Reshaping a minibinder for a bacterial core-binding domain

The surface this binder covers, on a bacterial core-binding (CB) domain-containing protein, is mostly helical: a patch of aromatic and aliphatic side chains, bordered by arginines, glutamates and a short loop. The structures here are predicted, and every verdict on binding is computed from their interfaces, not measured.

Target sequence: MCCTASKEAVHRTVQSYRDAWRLFLRFTAKRRKRPVADLELEDFTEADVLSFLNHIEHERHSTTITRNCRLAALRSFFSFVAEHEPLAAKQCAEVLHVPFKLAWLDSL

Starting binder, 65 residues: MIKNILKMKFFDFLIYLILKQVKKPEEKEELKEIIKNKDIEKLSKYSGSDFIKVAIAFYLDKYDI

Each variant makes swaps in the binder and is compared with the incumbent, the best design so far.

1. Is p.Ile5Phe/p.Lys7Tyr/p.Phe58Leu an upgrade over the starting design? In the binder's opening loop, Ile5 touches target Glu85 and Leu87, and Lys7 pairs with target Glu42; Phe58, in helix 4, covers target Trp21 and Leu25. Prediction: no, a large downgrade. No reliable pose emerges, so contacts cannot explain it, though tyrosine cannot replace lysine's salt bridge.

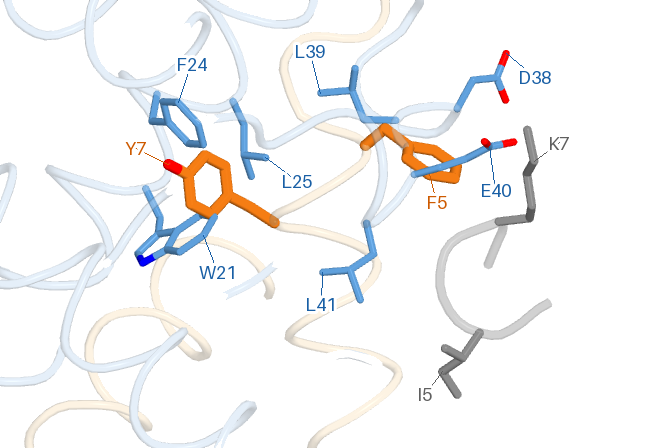
The swaps p.Ile5Phe/p.Lys7Tyr laid onto the earlier pose near target Asp38 to Leu41, with old side chains gray, new ones orange and target residues blue. These views use one predicted model apiece and draw its polar contacts as dashes; the text goes by what most predictions agree on, which may be fewer bonds.

2. Which way does p.Ile5Glu/p.Met8Tyr/p.Lys9Ile move predicted binding? Ile5 lies against target Glu85 and Leu87, Met8 hydrogen-bonds backbone to backbone with target Leu41, and Lys9 pairs with target Asp38. Prediction: sharply downward. Again the pose is uncertain. Placing an acid beside target Glu85 may contribute.

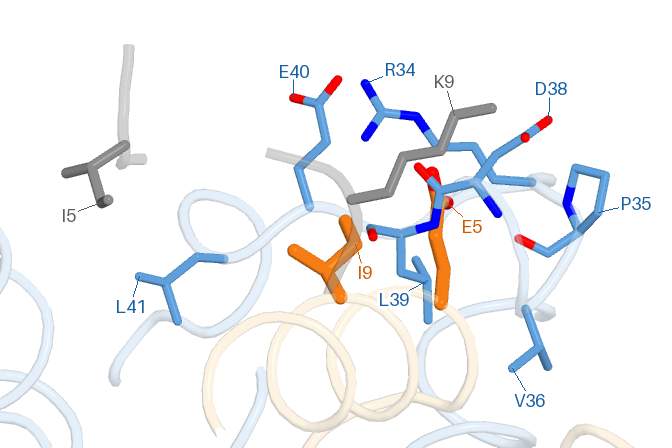
The swaps p.Ile5Glu/p.Lys9Ile laid onto the earlier pose near target Val36, Asp38 and Leu41.

3. Is p.Ser44Glu/p.Ala55Leu/p.Phe58Leu modelled to bind less well than the incumbent? Ser44, in helix 3, and Ala55, in helix 4, have no lasting contacts; Phe58 covers target Trp21 and Leu25. Prediction: no, much better, and it becomes the incumbent. Leu55 reaches target Phe77, Leu58 keeps target Trp21, and Glu44 grazes target His11. Binder Ile65 also gains target Arg22 and Leu25. The leucines may seat helix 4 better, but neither is tested alone.

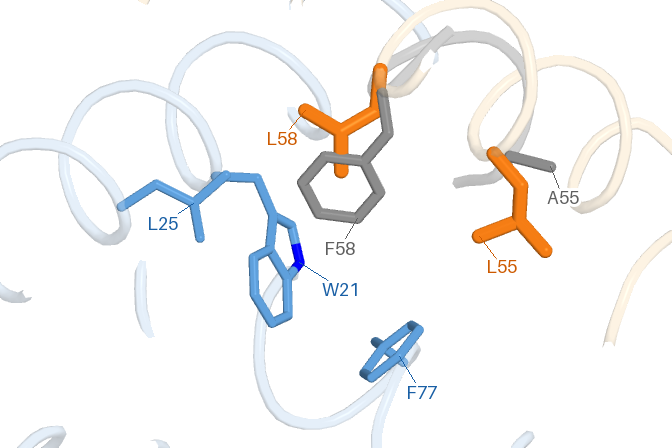
The swaps p.Ala55Leu/p.Phe58Leu beside target Trp21, Leu25 and Phe77.

4. Before ordering p.Lys9Arg/p.Phe10Asn/p.Phe11Ala, should we expect it to hurt binding? Lys9 pairs with target Asp38. In helix 1, Phe10 nestles among target Trp21, Leu25, Phe44 and Phe77, and Phe11 touches target Val36. Prediction: yes, badly. No dependable pose remains. Removing two rings probably strips away much of the hydrophobic anchor.

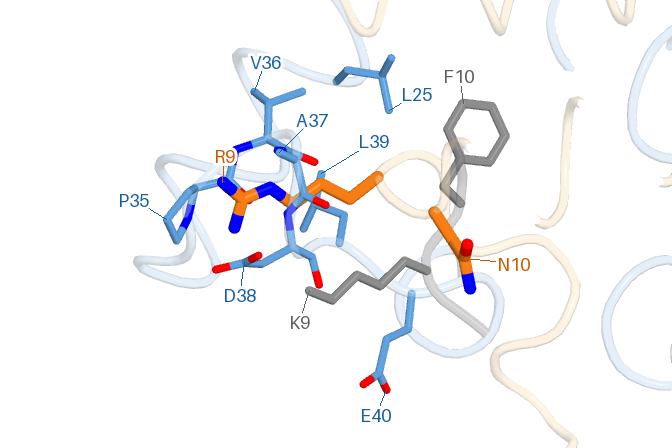
The swaps p.Lys9Arg/p.Phe10Asn laid onto the earlier pose near target Leu25, Asp38 and Leu39.

5. Is p.Leu14Phe/p.Phe51Met/p.Ile65Met an upgrade? Leu14 touches target Phe77; Phe51 contacts target Tyr17, Ser76, Phe77 and Phe80; terminal Ile65 meets target Arg22, Leu25, Arg26 and Val36. Prediction: no, a downgrade. Met65 keeps those partners, but Met51 loses target Tyr17 and Phe14 makes no lasting contact. A ring may fit poorly at position 14.

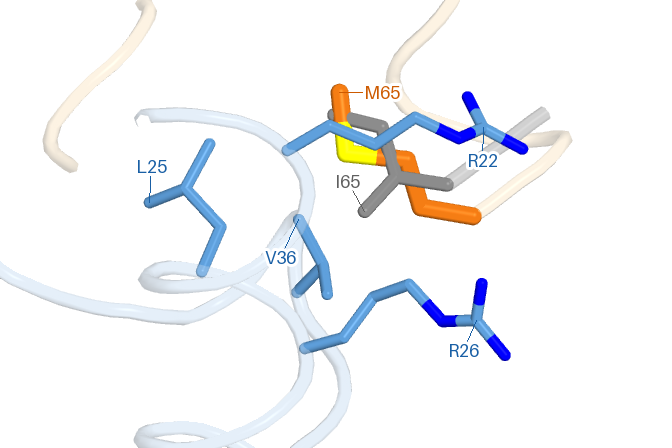
The swap p.Ile65Met beside target Arg22, Leu25, Arg26 and Val36.

6. In what direction does p.Lys9Tyr/p.Phe11Leu/p.Glu44Leu move predicted binding? Lys9 pairs with target Asp38, Phe11 touches target Val36, and Glu44 grazes target His11. Prediction: far downward. Tyr9 lies against target Asp38 and Glu40 without a salt bridge, Leu44 meets target Val10, and Leu11 loses contact. Leucine may be too short to stand in for Phe11.

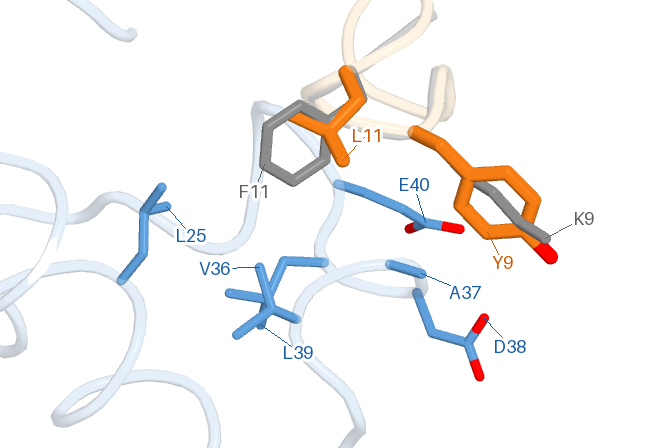
The swaps p.Lys9Tyr/p.Phe11Leu near target Val36, Asp38 and Glu40.

7. Is p.Leu6Gly/p.Phe51Gln/p.Ile52Val modelled to bind less well? Leu6 touches target Leu41, Glu42, Ala88 and Gln91, with a backbone bond to that glutamate. Phe51 contacts target Tyr17, Ser76, Phe77 and Phe80; Ile52 has no steady partner. Prediction: no, better, and all three swaps carry forward. Gly6 bonds to the backbones of both target Leu41 and Glu42, Gln51 keeps target Phe80, and Val52 stays clear. Glycine's flexibility may help the two loops pair, offsetting lost packing.

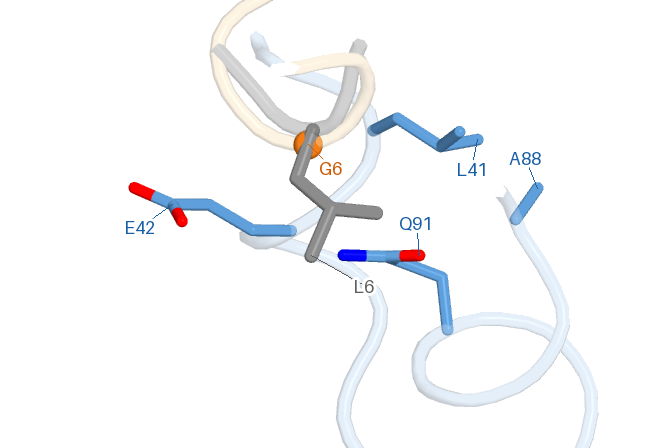
The swap p.Leu6Gly beside target Leu41, Glu42, Ala88 and Gln91.

8. Should we expect p.Val54Ile/p.Leu55Ala/p.Leu58Arg to hurt binding? Along helix 4, Val54 touches target Tyr17, Leu55 target Phe77 and Phe80, and Leu58 target Tyr17, Trp21 and Phe77. Prediction: yes, severely. Ile54 adds target Val14, but Ala55 loses contact and Arg58 only brushes target Arg18. The aromatic patch probably needs the nonpolar cover those leucines provide.

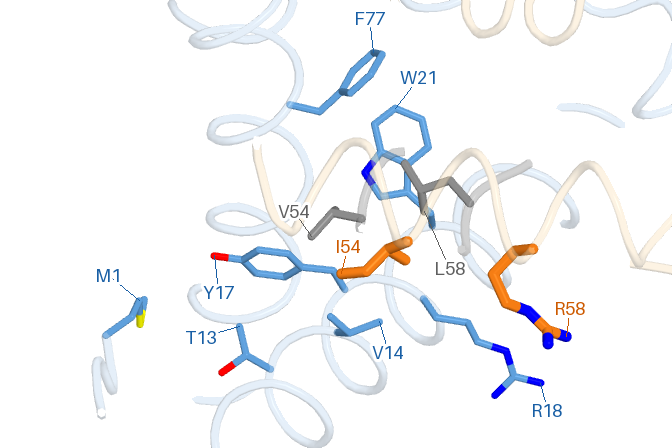
The swaps p.Val54Ile/p.Leu58Arg near target Val14, Tyr17, Arg18 and Trp21.

9. Is p.Asn4Asp/p.Lys9Asn/p.Ala57Leu an upgrade? Asn4 has no steady partner, Lys9 pairs with target Asp38, and Ala57 touches and hydrogen-bonds to target Arg18. Prediction: yes, and it becomes the incumbent. Asp4 stays clear, Asn9 hydrogen-bonds to the backbone of target Ala37, and Leu57 rests against target Arg18. The salt bridge from position 9 appears dispensable, perhaps because a short amide suits the loop's backbone.

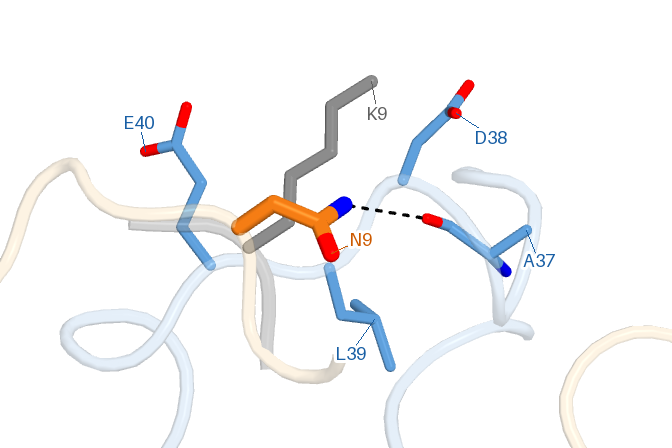
The swap p.Lys9Asn beside target Ala37 and Asp38.

10. Where does p.Met8Tyr/p.Lys20Ser/p.Ser49Phe take predicted binding? Met8 bonds to the backbone of target Leu41; Lys20 pairs with target Glu85 and bonds to the backbone of target His84; Ser49 grazes target Phe80. Prediction: steeply downward. Ser20 and Phe49 lack steady partners, Tyr8 only skims target Glu40, and binder Gly6 loses its backbone bonds. Serine is probably too short for lysine's job, and the loop pairing also comes apart.

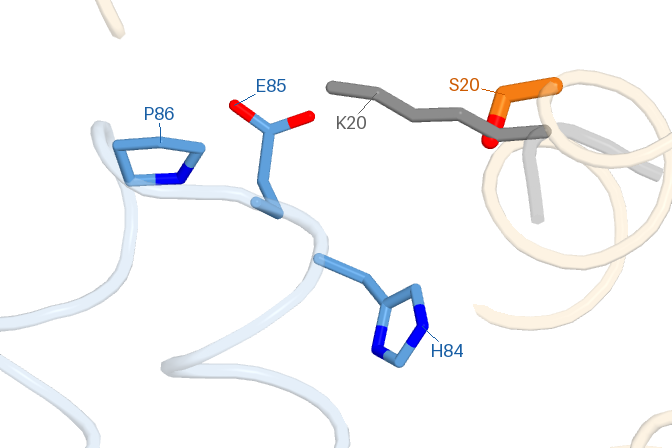
The swap p.Lys20Ser near target His84, Glu85 and Pro86.

11. Is p.Phe13Trp/p.Leu14Lys/p.Tyr16Arg modelled to bind less well? In helix 1, Phe13 contacts target Leu41, Phe77 and Val81, Leu14 touches target Phe77, and Tyr16 hydrogen-bonds to target Glu85. Prediction: yes, far less well. Trp13 keeps its partners and Arg16 forms a salt bridge with target Glu85, but Lys14 loses contact and backbone bonds to target Leu41 vanish. Charge beside the aromatic patch, or extra bulk at 13, may unseat the binder.

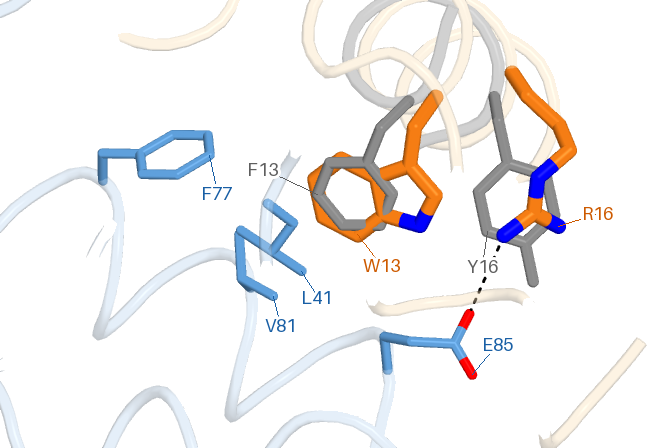
The swaps p.Phe13Trp/p.Tyr16Arg beside target Leu41, Phe77, Val81 and Glu85.

12. Before ordering p.Phe13Leu/p.Leu58Lys/p.Lys62Arg, should we expect harm to binding? Phe13 spans target Leu41, Phe77 and Val81, Leu58 touches target Trp21, and Lys62 target Ala37. Prediction: yes, a great deal. The pose shifts, Leu13 keeps only target Leu41, and Lys58 and Arg62 disengage. Both helices probably lose hydrophobic support at once.

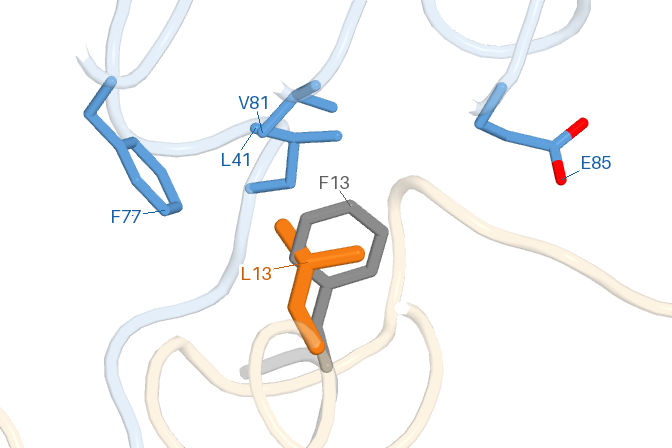
The swap p.Phe13Leu near target Leu41, Phe77 and Val81.

13. Is p.Gly6Lys/p.Leu57Ala/p.Ile65Leu an upgrade? Gly6 bonds to the backbones of target Leu41 and Glu42, Leu57 touches target Arg18, and Ile65 meets target Arg22, Leu25 and Val36. Prediction: no, a downgrade. Lys6 loses the bond to target Leu41, Ala57 still touches target Arg18, and Leu65 trades target Leu25 for Arg26. The loop may prefer glycine, though the other swaps could share the cost.

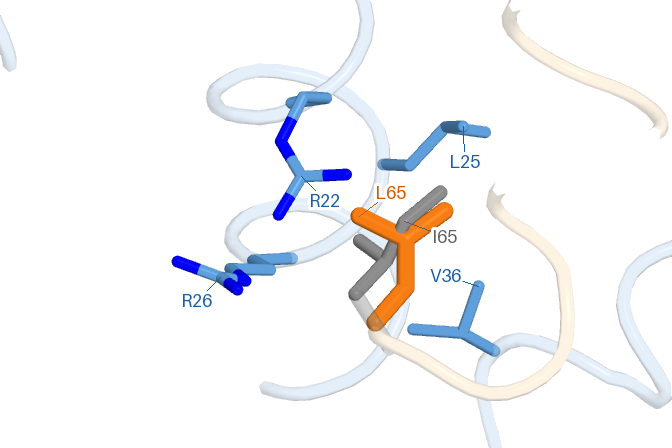
The swap p.Ile65Leu beside target Arg22, Leu25, Arg26 and Val36.

14. Which way does p.Phe10Leu/p.Leu58Arg/p.Asp61Glu move predicted binding? Phe10 sits among target Trp21, Leu25, Phe44 and Phe77, Leu58 touches target Trp21, and Asp61 pairs with target Arg18 and Arg22. Prediction: sharply downward. Leu10 loses target Trp21 and Leu25, Glu61 forms no salt bridge, and Arg58 approaches target Arg18, Arg22 and Arg26. Repulsion likely compounds an underfilled pocket.

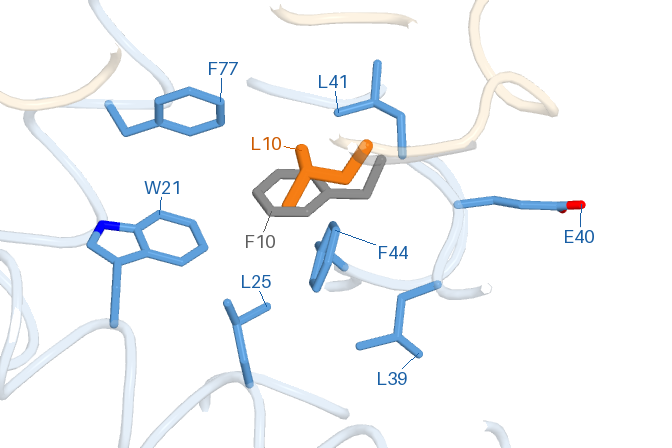
The swap p.Phe10Leu among target Trp21, Leu25, Phe44 and Phe77.

15. Is p.Gln51Val/p.Val52Ile/p.Leu58Phe modelled to bind less well? Gln51 hydrogen-bonds to target Ser76 and touches target Phe80, which Val52 grazes; Leu58 touches target Trp21. Prediction: yes, much less well. Val51 and Ile52 gain aromatic neighbours, including target Phe77, but the hydrogen bond goes and Phe58 lies against target Arg18 and Arg22 instead. Added hydrophobic contact apparently cannot make up for a changed fit of helix 4.

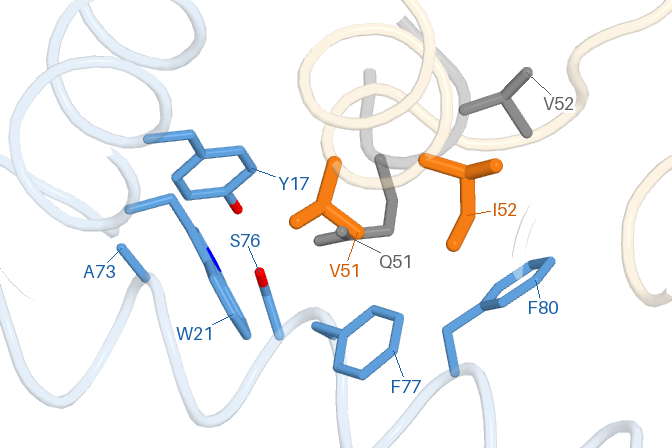
The swaps p.Gln51Val/p.Val52Ile near target Tyr17, Ser76, Phe77 and Phe80.

16. Should we expect p.Phe13Val/p.Glu44Met/p.Tyr63Phe to hurt binding? Phe13 spans target Leu41, Phe77 and Val81, Glu44 grazes target His11, and Tyr63 touches target Ala37. Prediction: yes, binding suffers. Val13 retains only target Leu41, while Met44 and Phe63 make glancing contacts. As with leucine, a smaller residue at 13 seems unable to span the site.

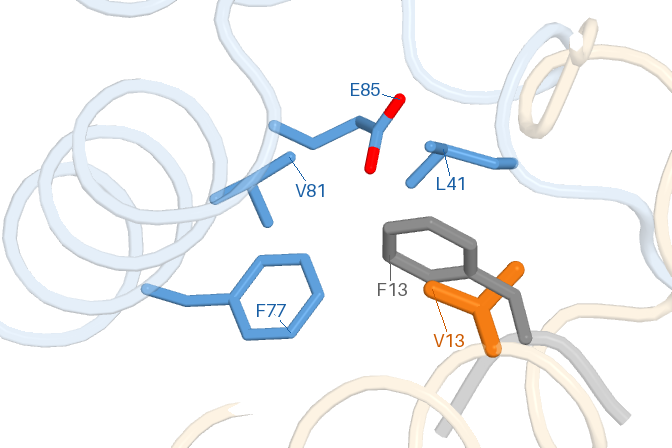
The swap p.Phe13Val near target Leu41, Phe77 and Val81.

17. Is p.Ile5Phe/p.Phe13Leu/p.Leu58Met an upgrade? Ile5 touches target Glu85, Leu87 and Ala88, Phe13 spans target Leu41, Phe77 and Val81, and Leu58 touches target Trp21. Prediction: no, a downgrade. Phe5 and Met58 preserve their contacts, whereas Leu13 again keeps only target Leu41. That makes position 13 the likeliest cause.

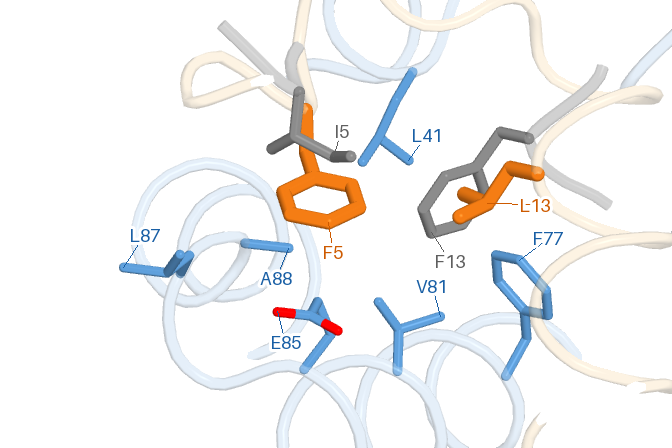
The swaps p.Ile5Phe/p.Phe13Leu near target Leu41, Phe77, Val81 and Leu87.

18. In what direction does p.Ile5Tyr/p.Leu17Glu/p.Leu58Met move predicted binding? Ile5 touches target Glu85, Leu87 and Ala88, Leu17 covers target Phe80 and Val81, and Leu58 touches target Trp21. Prediction: far downward. Tyr5 adds hydrogen bonds and Met58 keeps its partner, but Glu17 sits near target Glu85 and binder Gly6 loses its backbone bonds. Trading nonpolar cover for a repelling charge is the probable main cost.

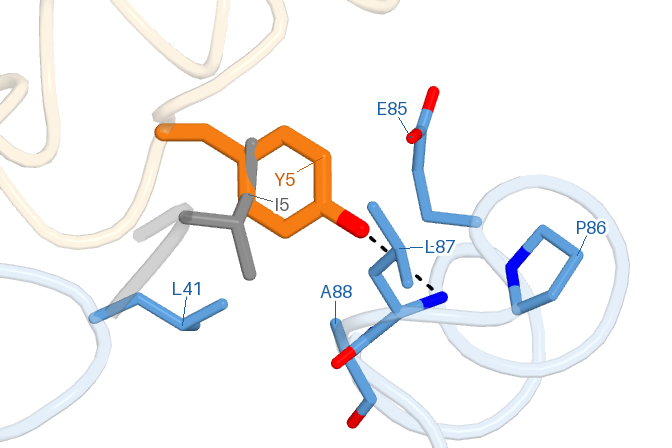
The swap p.Ile5Tyr beside target Glu85, Leu87 and Ala88.

19. Is p.Leu14Tyr/p.Lys20Arg/p.Asp61His modelled to bind less well? Leu14 touches target Phe77, Lys20 engages target His84 and Glu85, and Asp61 pairs with target Arg18 and Arg22. Prediction: yes, far less well. Tyr14 and Arg20 keep their partners, but His61 loses both salt bridges and binder Phe13 leaves target Phe77. Lost charge pairing and crowding by the new ring may both contribute.

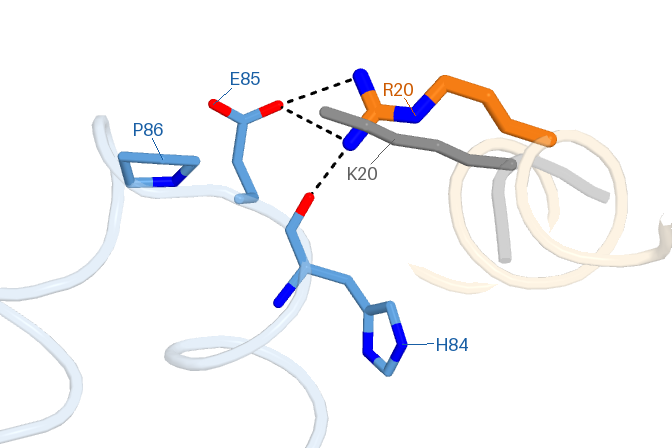
The swap p.Lys20Arg beside target His84, Glu85 and Pro86.

The best design overall is variant 9, which also carries the swaps of variants 3 and 7. It has a confidently modelled interface and is predicted to bind far better than the start.

Final binder: MIKDIGKMNFFDFLIYLILKQVKKPEEKEELKEIIKNKDIEKLEKYSGSDQVKVLILLYLDKYDI

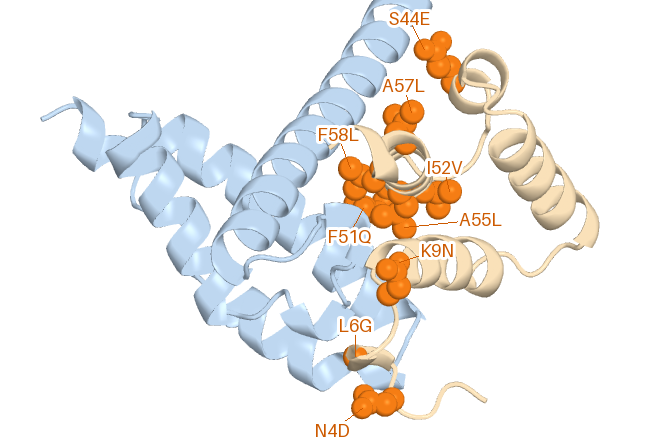
The whole final complex, with the target pale blue, the binder pale orange and side chains that differ from the start as orange spheres.

Because swaps always come in groups, preferences at single positions are inferences. The predictions favor a hydrophobic center: binder Phe10 among target Trp21, Leu25, Phe44 and Phe77, Phe11 on target Val36, and Phe13 across target Leu41, Phe77 and Val81. Leucines at binder positions 14, 17, 55 and 58 complete the cover over target Trp21, Phe77, Phe80 and Val81.

Around that center, they favor a flexible Gly6 and a backbone at Met8 that pair with the target's loop at Leu41 and Glu42, plus amides at binder positions 9 and 51 for target Ala37 and Ser76. Opposite charges line the rim: binder Lys7 with target Glu42, Lys20 with target Glu85, and Asp61 with target Arg18 and Arg22.

They disfavor shrinking binder Phe10, Phe11 or Phe13, putting charge at 14, 17 or 58, replacing Asp61, and any swap that loosens the backbone pairing between the loops.